User: The target is a lipocalin-like domain-containing protein from Chitinophagaceae.

Target sequence: MKKVLLAVLCSTLLFTSCKEEAKIDISYEKTLMDKHWVLTDLKNNPNVNVSTNTWTSTFGSVAPCLKDNRWFFKSTSDLSIDEYWTKCTSSAPDVANVFYVIQSENYIKIYTNKSNVDGSILVKGDFKMVDVNTFTIDERKQGTTAAITISNIYTYKKQLQ

Starting binder: NESESEYERRRRERERRREAKSPAEKQLAELAQLLALAQAMGGGADPSYIQQLQSQMAAIQQQ

In silico complex, binder last:
Amino acid sequence: MKKVLLAVLCSTLLFTSCKEEAKIDISYEKTLMDKHWVLTDLKNNPNVNVSTNTWTSTFGSVAPCLKDNRWFFKSTSDLSIDEYWTKCTSSAPDVANVFYVIQSENYIKIYTNKSNVDGSILVKGDFKMVDVNTFTIDERKQGTTAAITISNIYTYKKQLQ
Amino acid sequence: NESESEYERRRRERERRREAKSPAEKQLAELAQLLALAQAMGGGADPSYIQQLQSQMAAIQQQ
């Protein structure tokens, strides 16, 4: 009786404590910088508050001119988005020079105006180095009501050179 | 490695052509690039930022 109650509580507490284990002990600055990263997947969950396992790939719906973009982390704060062979606006520069910050090693904001970070967001979300060749950004936004949280997970993989 | 060198050469050629454009044309192209990125990136961009970009472009086009 007491042993069974303790085992149940320990299981619950151990799972709660696993949040500390989710921290990736990788020098992500060295892993991210001086490499080209390409979008390889985009998945949508229309409400993560209902299910964490309901995901549909929406990568096929990404415009072709955005699929060949190459991300290059130039420094700890500067990101170049190279539109590469296909541009959505043919007269635009080949490279969009933007900014980023990774907060607490697990949240990224990518933005265009240093004087107004939150007012110039291109994408923000939970950041995860899955391995040395893969990171994800889990962008979450409020759906039609406060009870609906839409999630879009971007997967970027290192382009081999 | 050769494909990256050819990519760089093509990029430099395109940049030379763009540099011949007027300052207003260059600014419009840059804003259009930011707008396309903001609209495409999962809809995470602030709607007021998208509206701001569109307003800046309209103002330049009306001069």

Expert: Every structure, and every gain, loss or tie in binding, is a computational estimate rather than a measurement.

User: The first variant has aspartate in place of the binder's Glu4, arginine for Glu15, phenylalanine for Gln33 and phenylalanine for Tyr49. On the target, Glu4 has no steady partner, Glu15 lies near Asp94, Gln33 hydrogen-bonds to Glu83 and Pro93's backbone, and Tyr49 to Thr112. Does this reduce predicted affinity?

Expert: Yes, predicted affinity decreases, and no reliable pose emerges. Neither phenylalanine side chain can hydrogen-bond, which may contribute.

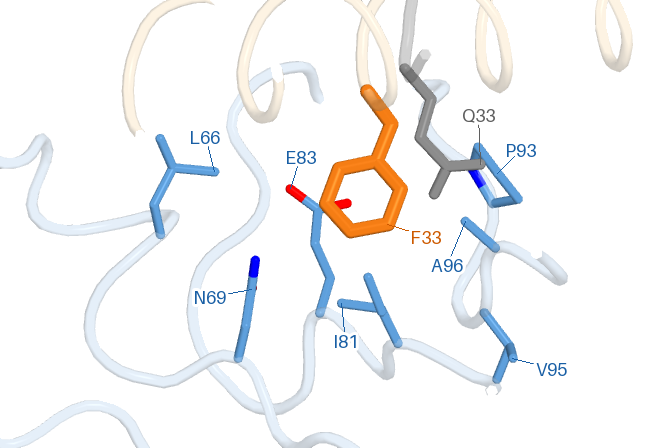
Phenylalanine in place of Gln33 near target Glu83 and Pro93, with the old side chain gray, the new orange and the target blue. In every panel, a dashed line is a polar contact in that particular model; the text follows the consensus of the predictions, so the two can differ.

User: What's the outcome of glutamine in place of Glu4, asparagine for Glu15, isoleucine for Glu30 and threonine for Ala32? In helix 2, Glu30 rests on target Pro93 and Ala32 grazes Thr89.

Expert: A predicted reduction, with the binder's placement uncertain. Isoleucine and threonine branch near the backbone and may suit this helix poorly.

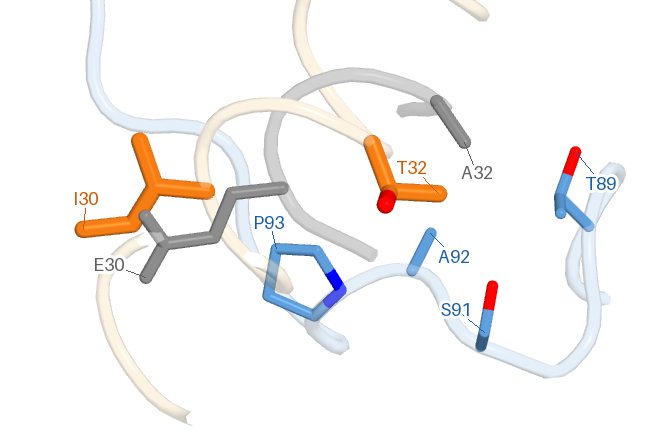
Isoleucine at 30 and threonine at 32, near target Thr89 and Pro93.

User: Is glycine in place of Arg14, with serine for Glu15, predicted to strengthen or weaken binding? Arg14 salt-bridges to target Asp94 but sits near the like-charged Lys87.

Expert: Neither; predicted binding stays about the same. Neither new residue makes a steady contact. Removing repulsions from target Lys87 and Asp94 may offset the lost bridge.

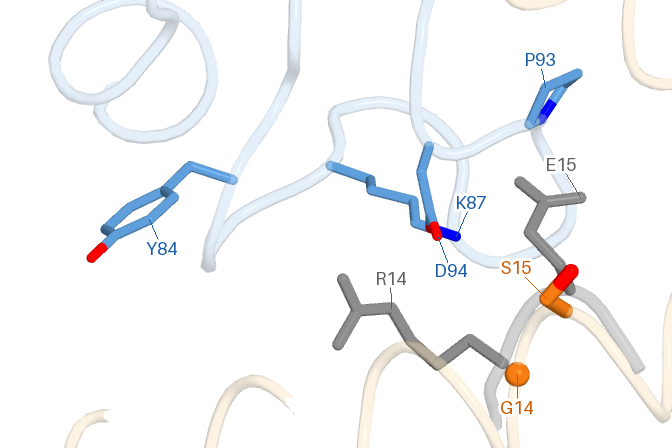
Glycine at 14 and serine at 15, near target Lys87 and Asp94.

User: Is the target predicted to be bound less tightly with asparagine in place of the contact-free Glu4 and arginine for Glu15, near target Asp94?

Expert: No, about equally tightly in the prediction. Binder Gly42 gains a backbone bond to target Lys141, but neither new side chain finds a steady partner, suggesting these positions matter little.

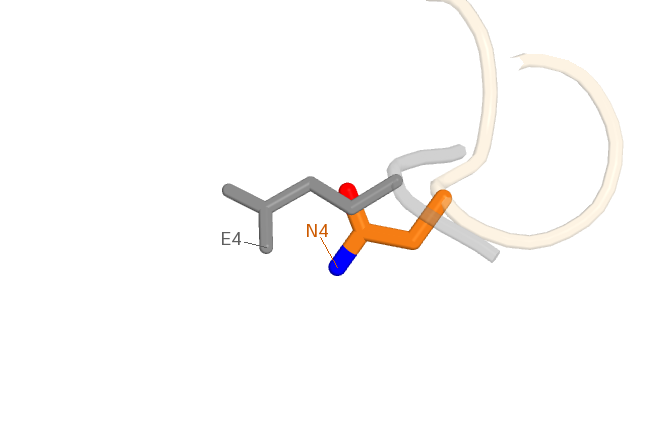
Asparagine in place of Glu4, with no target residue close enough to draw.

User: Evaluate glycine in place of Glu4, tryptophan for Gln33, glycine for Ala45 and serine for Asp46. Gln33 bonds to target Glu83, while the loop residues Ala45 and Asp46 brush target Ile121.

Expert: It probably underperforms the working design, still the starting binder. No dependable pose results; tryptophan may fit glutamine's polar site badly.

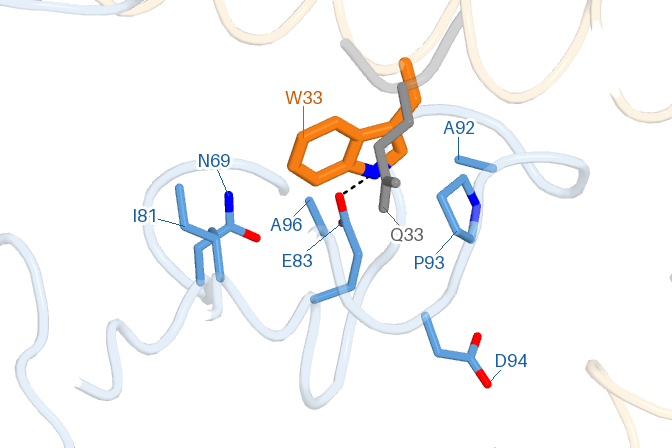
Tryptophan in place of Gln33, near target Glu83 and Pro93.

User: Does tryptophan in place of Ala38, with tyrosine for Met41, leucine for Gly42 and asparagine for Tyr49, reduce computed affinity? Ala38 skims target Leu122, the backbones of Met41 and Gly42 bond to Tyr154, and Tyr49 bonds to Thr112.

Expert: Yes, computed affinity falls, and the pose is unresolved. Three enlarged residues so close together might crowd the interface.

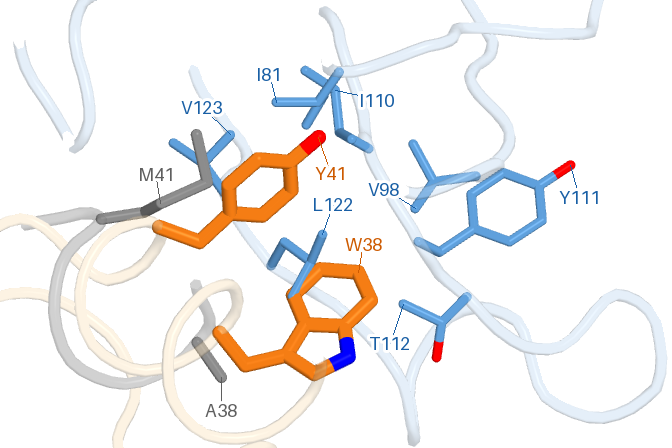
Tryptophan at 38 and tyrosine at 41, overlaid on the earlier pose near target Leu122 and Val123.

User: What comes of phenylalanine in place of Tyr7, glutamine for Arg11, isoleucine for Ala32 and phenylalanine for Gly44? Tyr7 and Arg11 both bond to target Asp82, Ala32 grazes Thr89, and Gly44 grazes Leu122 and Glu139.

Expert: A predicted reduction, without a trustworthy pose. Losing the hydroxyl and the positive charge facing target Asp82 is one possible cause.

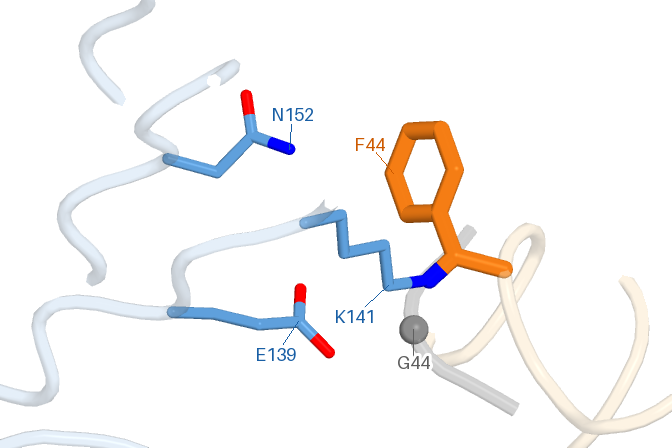
Phenylalanine in place of Gly44, near target Glu139, Lys141 and Asn152.

User: Is phenylalanine in place of Ala40, with alanine for Ser48, expected to strengthen or weaken binding? Ala40, in the loop after helix 2, touches target Leu66; Ser48 has no steady partner.

Expert: It is predicted to strengthen it greatly, and becomes the working design. Phe40 reaches target Val62 as well as Leu66, and binder Arg14 gains bonds to the backbone of target Tyr84 and Trp85. Ala48 makes no steady contact, so a ring filling a hydrophobic hollow is the likelier explanation, though neither substitution is tried alone.

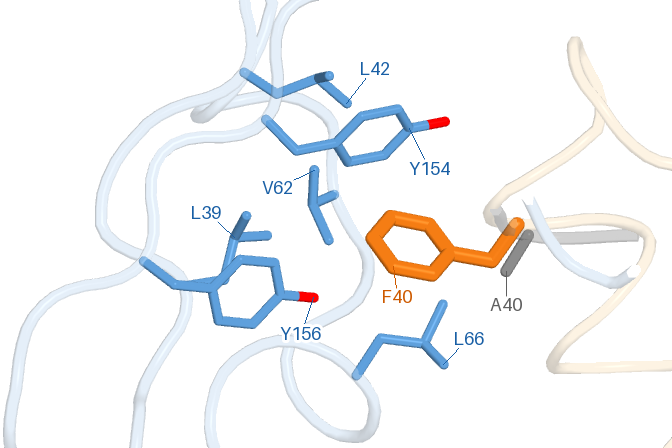
Phenylalanine in place of Ala40, among target Leu42, Val62, Leu66 and Tyr154.

User: Is the target expected to be bound less tightly with leucine in place of Gly44 and arginine for Ala45? Gly44's backbone now bonds to target Glu139, and Ala45 brushes Ile121, Leu122 and Glu139.

Expert: Yes, far less tightly in the prediction, with no settled pose. The loop may need small residues to lie against the target's strands.

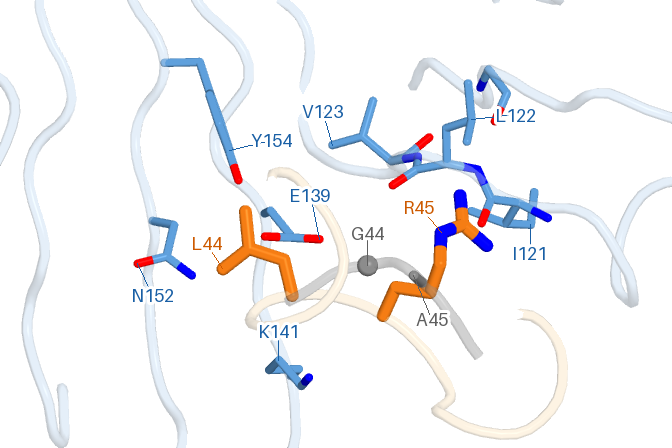
Leucine at 44 and arginine at 45, overlaid on the earlier pose near target Leu122 and Glu139.

User: Evaluate phenylalanine in place of Met41 and threonine for Tyr49. Met41 lies against target Trp71, Val123 and Tyr154; Tyr49 bonds to Thr112.

Expert: It probably underperforms the working design. Phe41 adds target Leu122, while Thr49 bonds to the backbone of Gly119 and Ile121 instead of Thr112. Binder Ala32 also leaves target Thr89. The shorter threonine may replace tyrosine's reach poorly.

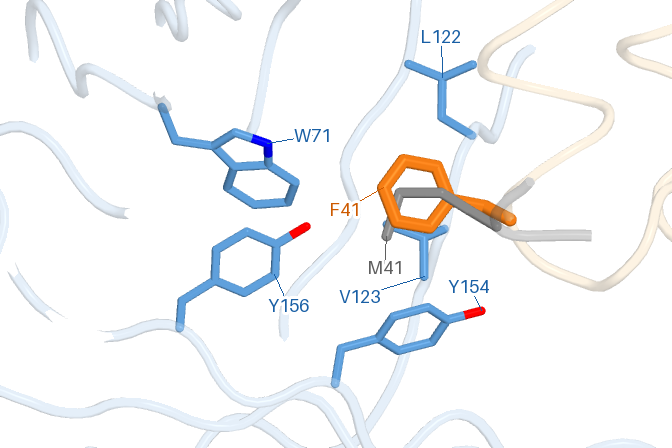
Phenylalanine in place of Met41, near target Trp71, Leu122 and Tyr154.

User: Does glutamate in place of Arg18, with glycine for Ala38, reduce modelled affinity? Arg18 bonds to target Ser91's backbone and covers Ala92 and Pro93; Ala38 skims Leu122.

Expert: Yes, predicted affinity drops sharply, and placement becomes uncertain. Glutamate cannot donate that hydrogen bond, and glycine may loosen helix 2.

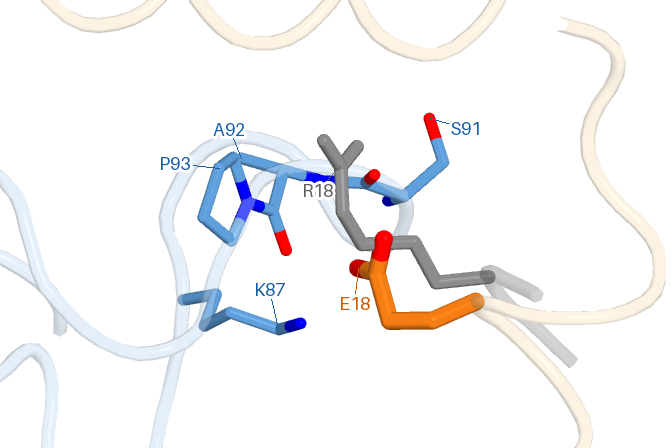
Glutamate in place of Arg18, overlaid on the earlier pose near target Ser91 and Pro93.

User: What's the outcome of arginine in place of Glu15, phenylalanine for Arg18, methionine for Ala38 and proline for Met41? Glu15 now lacks a steady partner, while the others touch target Ser91 to Pro93, Leu122, and Trp71, Val123 and Tyr154, respectively.

Expert: A predicted improvement, giving a new working design. Arg15 only grazes target Asp94, Phe18 covers Ala92 and Pro93, and Met38 settles on Leu122. Pro41 moves to target Leu42, Ser61 and Val62, its backbone bonding to Asn152. Better nonpolar packing and a stiffer loop may both help.

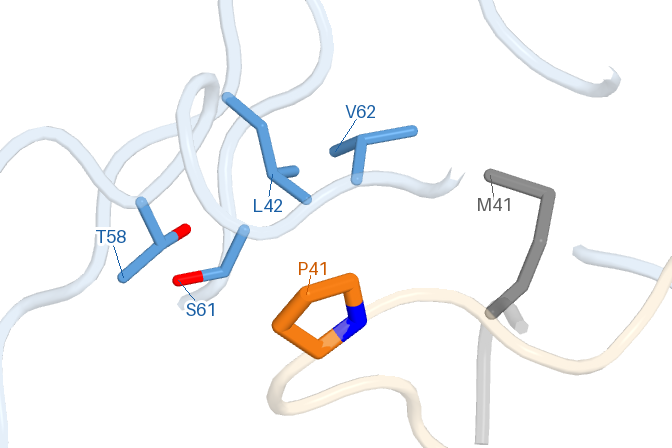
Proline in place of Met41, near target Leu42, Ser61 and Val62.

User: Is histidine in place of Tyr7, with glutamate for Leu34, predicted to strengthen or weaken binding? Tyr7 rests on target Tyr84 and Trp85, and Leu34 on Thr112.

Expert: It is predicted to weaken it greatly. Both keep their partners, and Glu34 even adds a hydrogen bond to target Thr112, but binder Arg14 loses its bonds to the target's backbone. Burying a charge at 34 may also be costly.

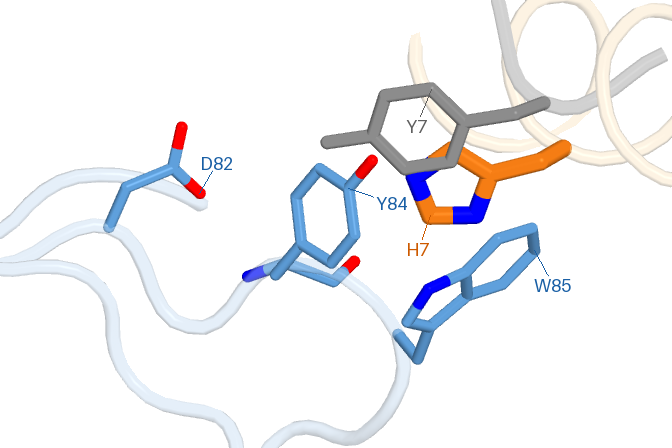
Histidine in place of Tyr7, beside target Tyr84 and Trp85.

User: Is the target predicted to be bound less tightly with aspartate in place of Glu2, arginine for Tyr7, phenylalanine for Gln33 and alanine for Met38? Glu2 has no steady contact, Tyr7 touches target Tyr84 and Trp85, Gln33 bonds to Glu83 and Pro93, and Met38 covers Leu122.

Expert: Yes, much less tightly by prediction. Arg7 keeps both neighbours, but Phe33 forfeits the hydrogen bonds, Ala38 hardly reaches target Leu122, and binder Arg11 loses its bridge to target Asp94. These losses plausibly add up.

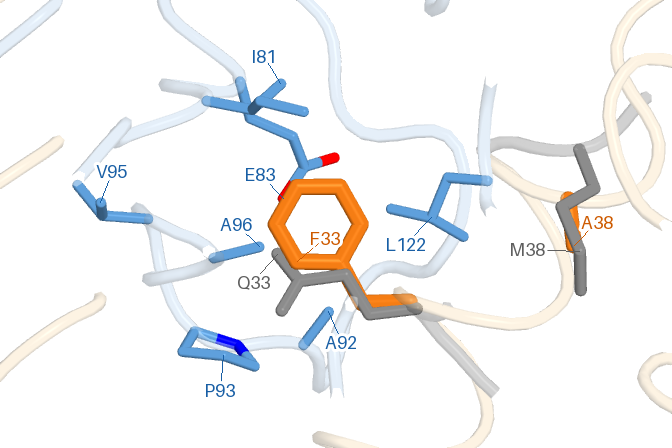
Phenylalanine at 33 and alanine at 38, near target Glu83, Pro93 and Leu122.

User: Evaluate glycine in place of Ala29, alanine for Gln33, isoleucine for Leu34 and phenylalanine for Tyr49. Ala29 touches target Ser91, Gln33 bonds to Glu83, and the other two meet Thr112.

Expert: It probably falls far below the working design, with no credible pose. Stripping the polar groups from 33 and 49 may contribute, as may glycine within a helix.

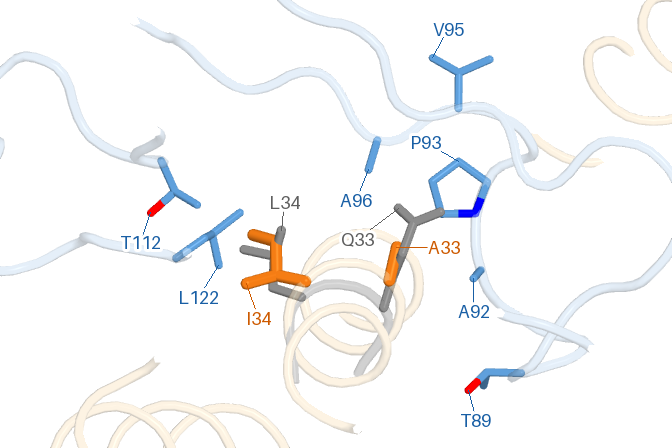
Alanine at 33 and isoleucine at 34, near target Pro93 and Thr112.

User: Does histidine in place of Leu37, with phenylalanine for Tyr49, reduce computed affinity? Leu37 lies on target Ile81, and Tyr49 bonds to Thr112.

Expert: Yes, predicted affinity decreases. His37 keeps target Ile81 and bonds to Glu83, while Phe49 touches Gly119 to Ile121 but loses the Thr112 bond. Binder Pro41 also loses its bond to target Asn152. The new hydrogen bond apparently does not compensate.

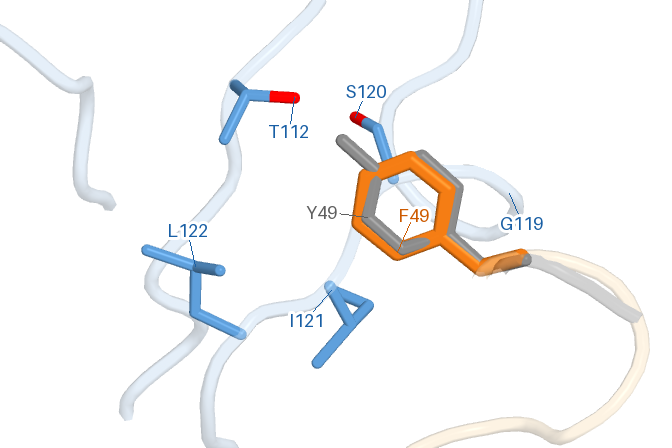
Phenylalanine in place of Tyr49, near target Thr112 and Ser120.

User: What comes of leucine in place of Phe18, aspartate for Lys21, leucine for Gln33 and phenylalanine for Met38? Phe18 and Lys21 cover target Ser91 to Pro93, Gln33 bonds to Glu83 and Pro93, and Met38 touches Leu122.

Expert: A large predicted reduction. Phe38 adds target Trp71, Ile81 and Val123, but Leu18 loses Ala92, Asp21 loses Ser91, and Leu33 packs without hydrogen bonds. A looser hold on that target loop may outweigh the added packing.

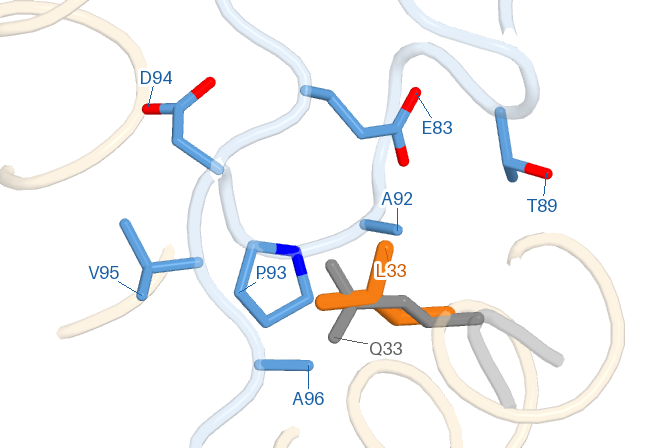
Leucine in place of Gln33, near target Glu83 and Pro93.

User: Is glutamine in place of Tyr7, with valine for Arg11, phenylalanine for Leu37 and leucine for Gln52, expected to strengthen or weaken binding? Tyr7 touches target Tyr84 and Trp85, Arg11 bridges Asp82 and Asp94, Leu37 meets Ile81, and Gln52 grazes Gly119.

Expert: It is predicted to weaken it greatly, leaving no reliable pose. Losing both the ring at 7 and the charge at 11 could unseat helix 1.

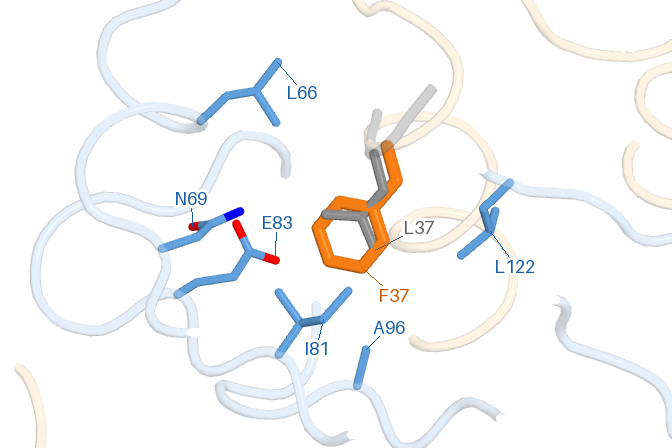
Phenylalanine in place of Leu37, near target Ile81 and Glu83.

User: Which design is best overall?

Expert: The one carrying Arg15, Phe18, Met38, Phe40, Pro41 and Ala48, predicted to bind far better than the start, with a confidently modelled interface.

Final binder: NESESEYERRRRERRRRFEAKSPAEKQLAELAQLLALMQFPGGGADPAYIQQLQSQMAAIQQQ

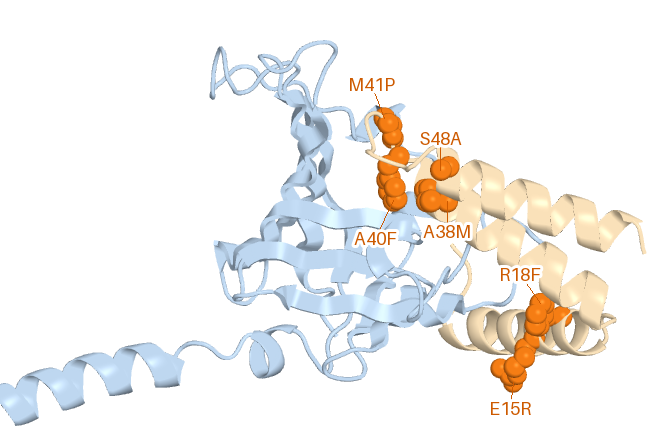
The final complex, with the target pale blue, the binder pale orange and the changed side chains as orange spheres.

User: What does this target want from a binder?

Expert: The predictions favor an aromatic residue at binder position 40, against target Leu39, Leu42, Val62, Leu66 and Tyr154. After it come proline and the glycines at 42 to 44, whose backbones bond to target Asn152, Lys141 and Glu139.

Elsewhere they favor nonpolar side chains at 18, 34, 37 and 38, on target Pro93, Thr112, Ile81 and Leu122, and tyrosine at 7, against Tyr84 and Trp85. The polar anchors are binder Arg11 for target Asp82 and Asp94, Gln33 for Glu83 and Pro93's backbone, and Tyr49 for Thr112.

They disfavor trading those anchors for nonpolar packing, enlarging the loop's glycines, and placing acids at 18, 21 or 34. Because the substitutions come in groups, each single-position preference remains an inference.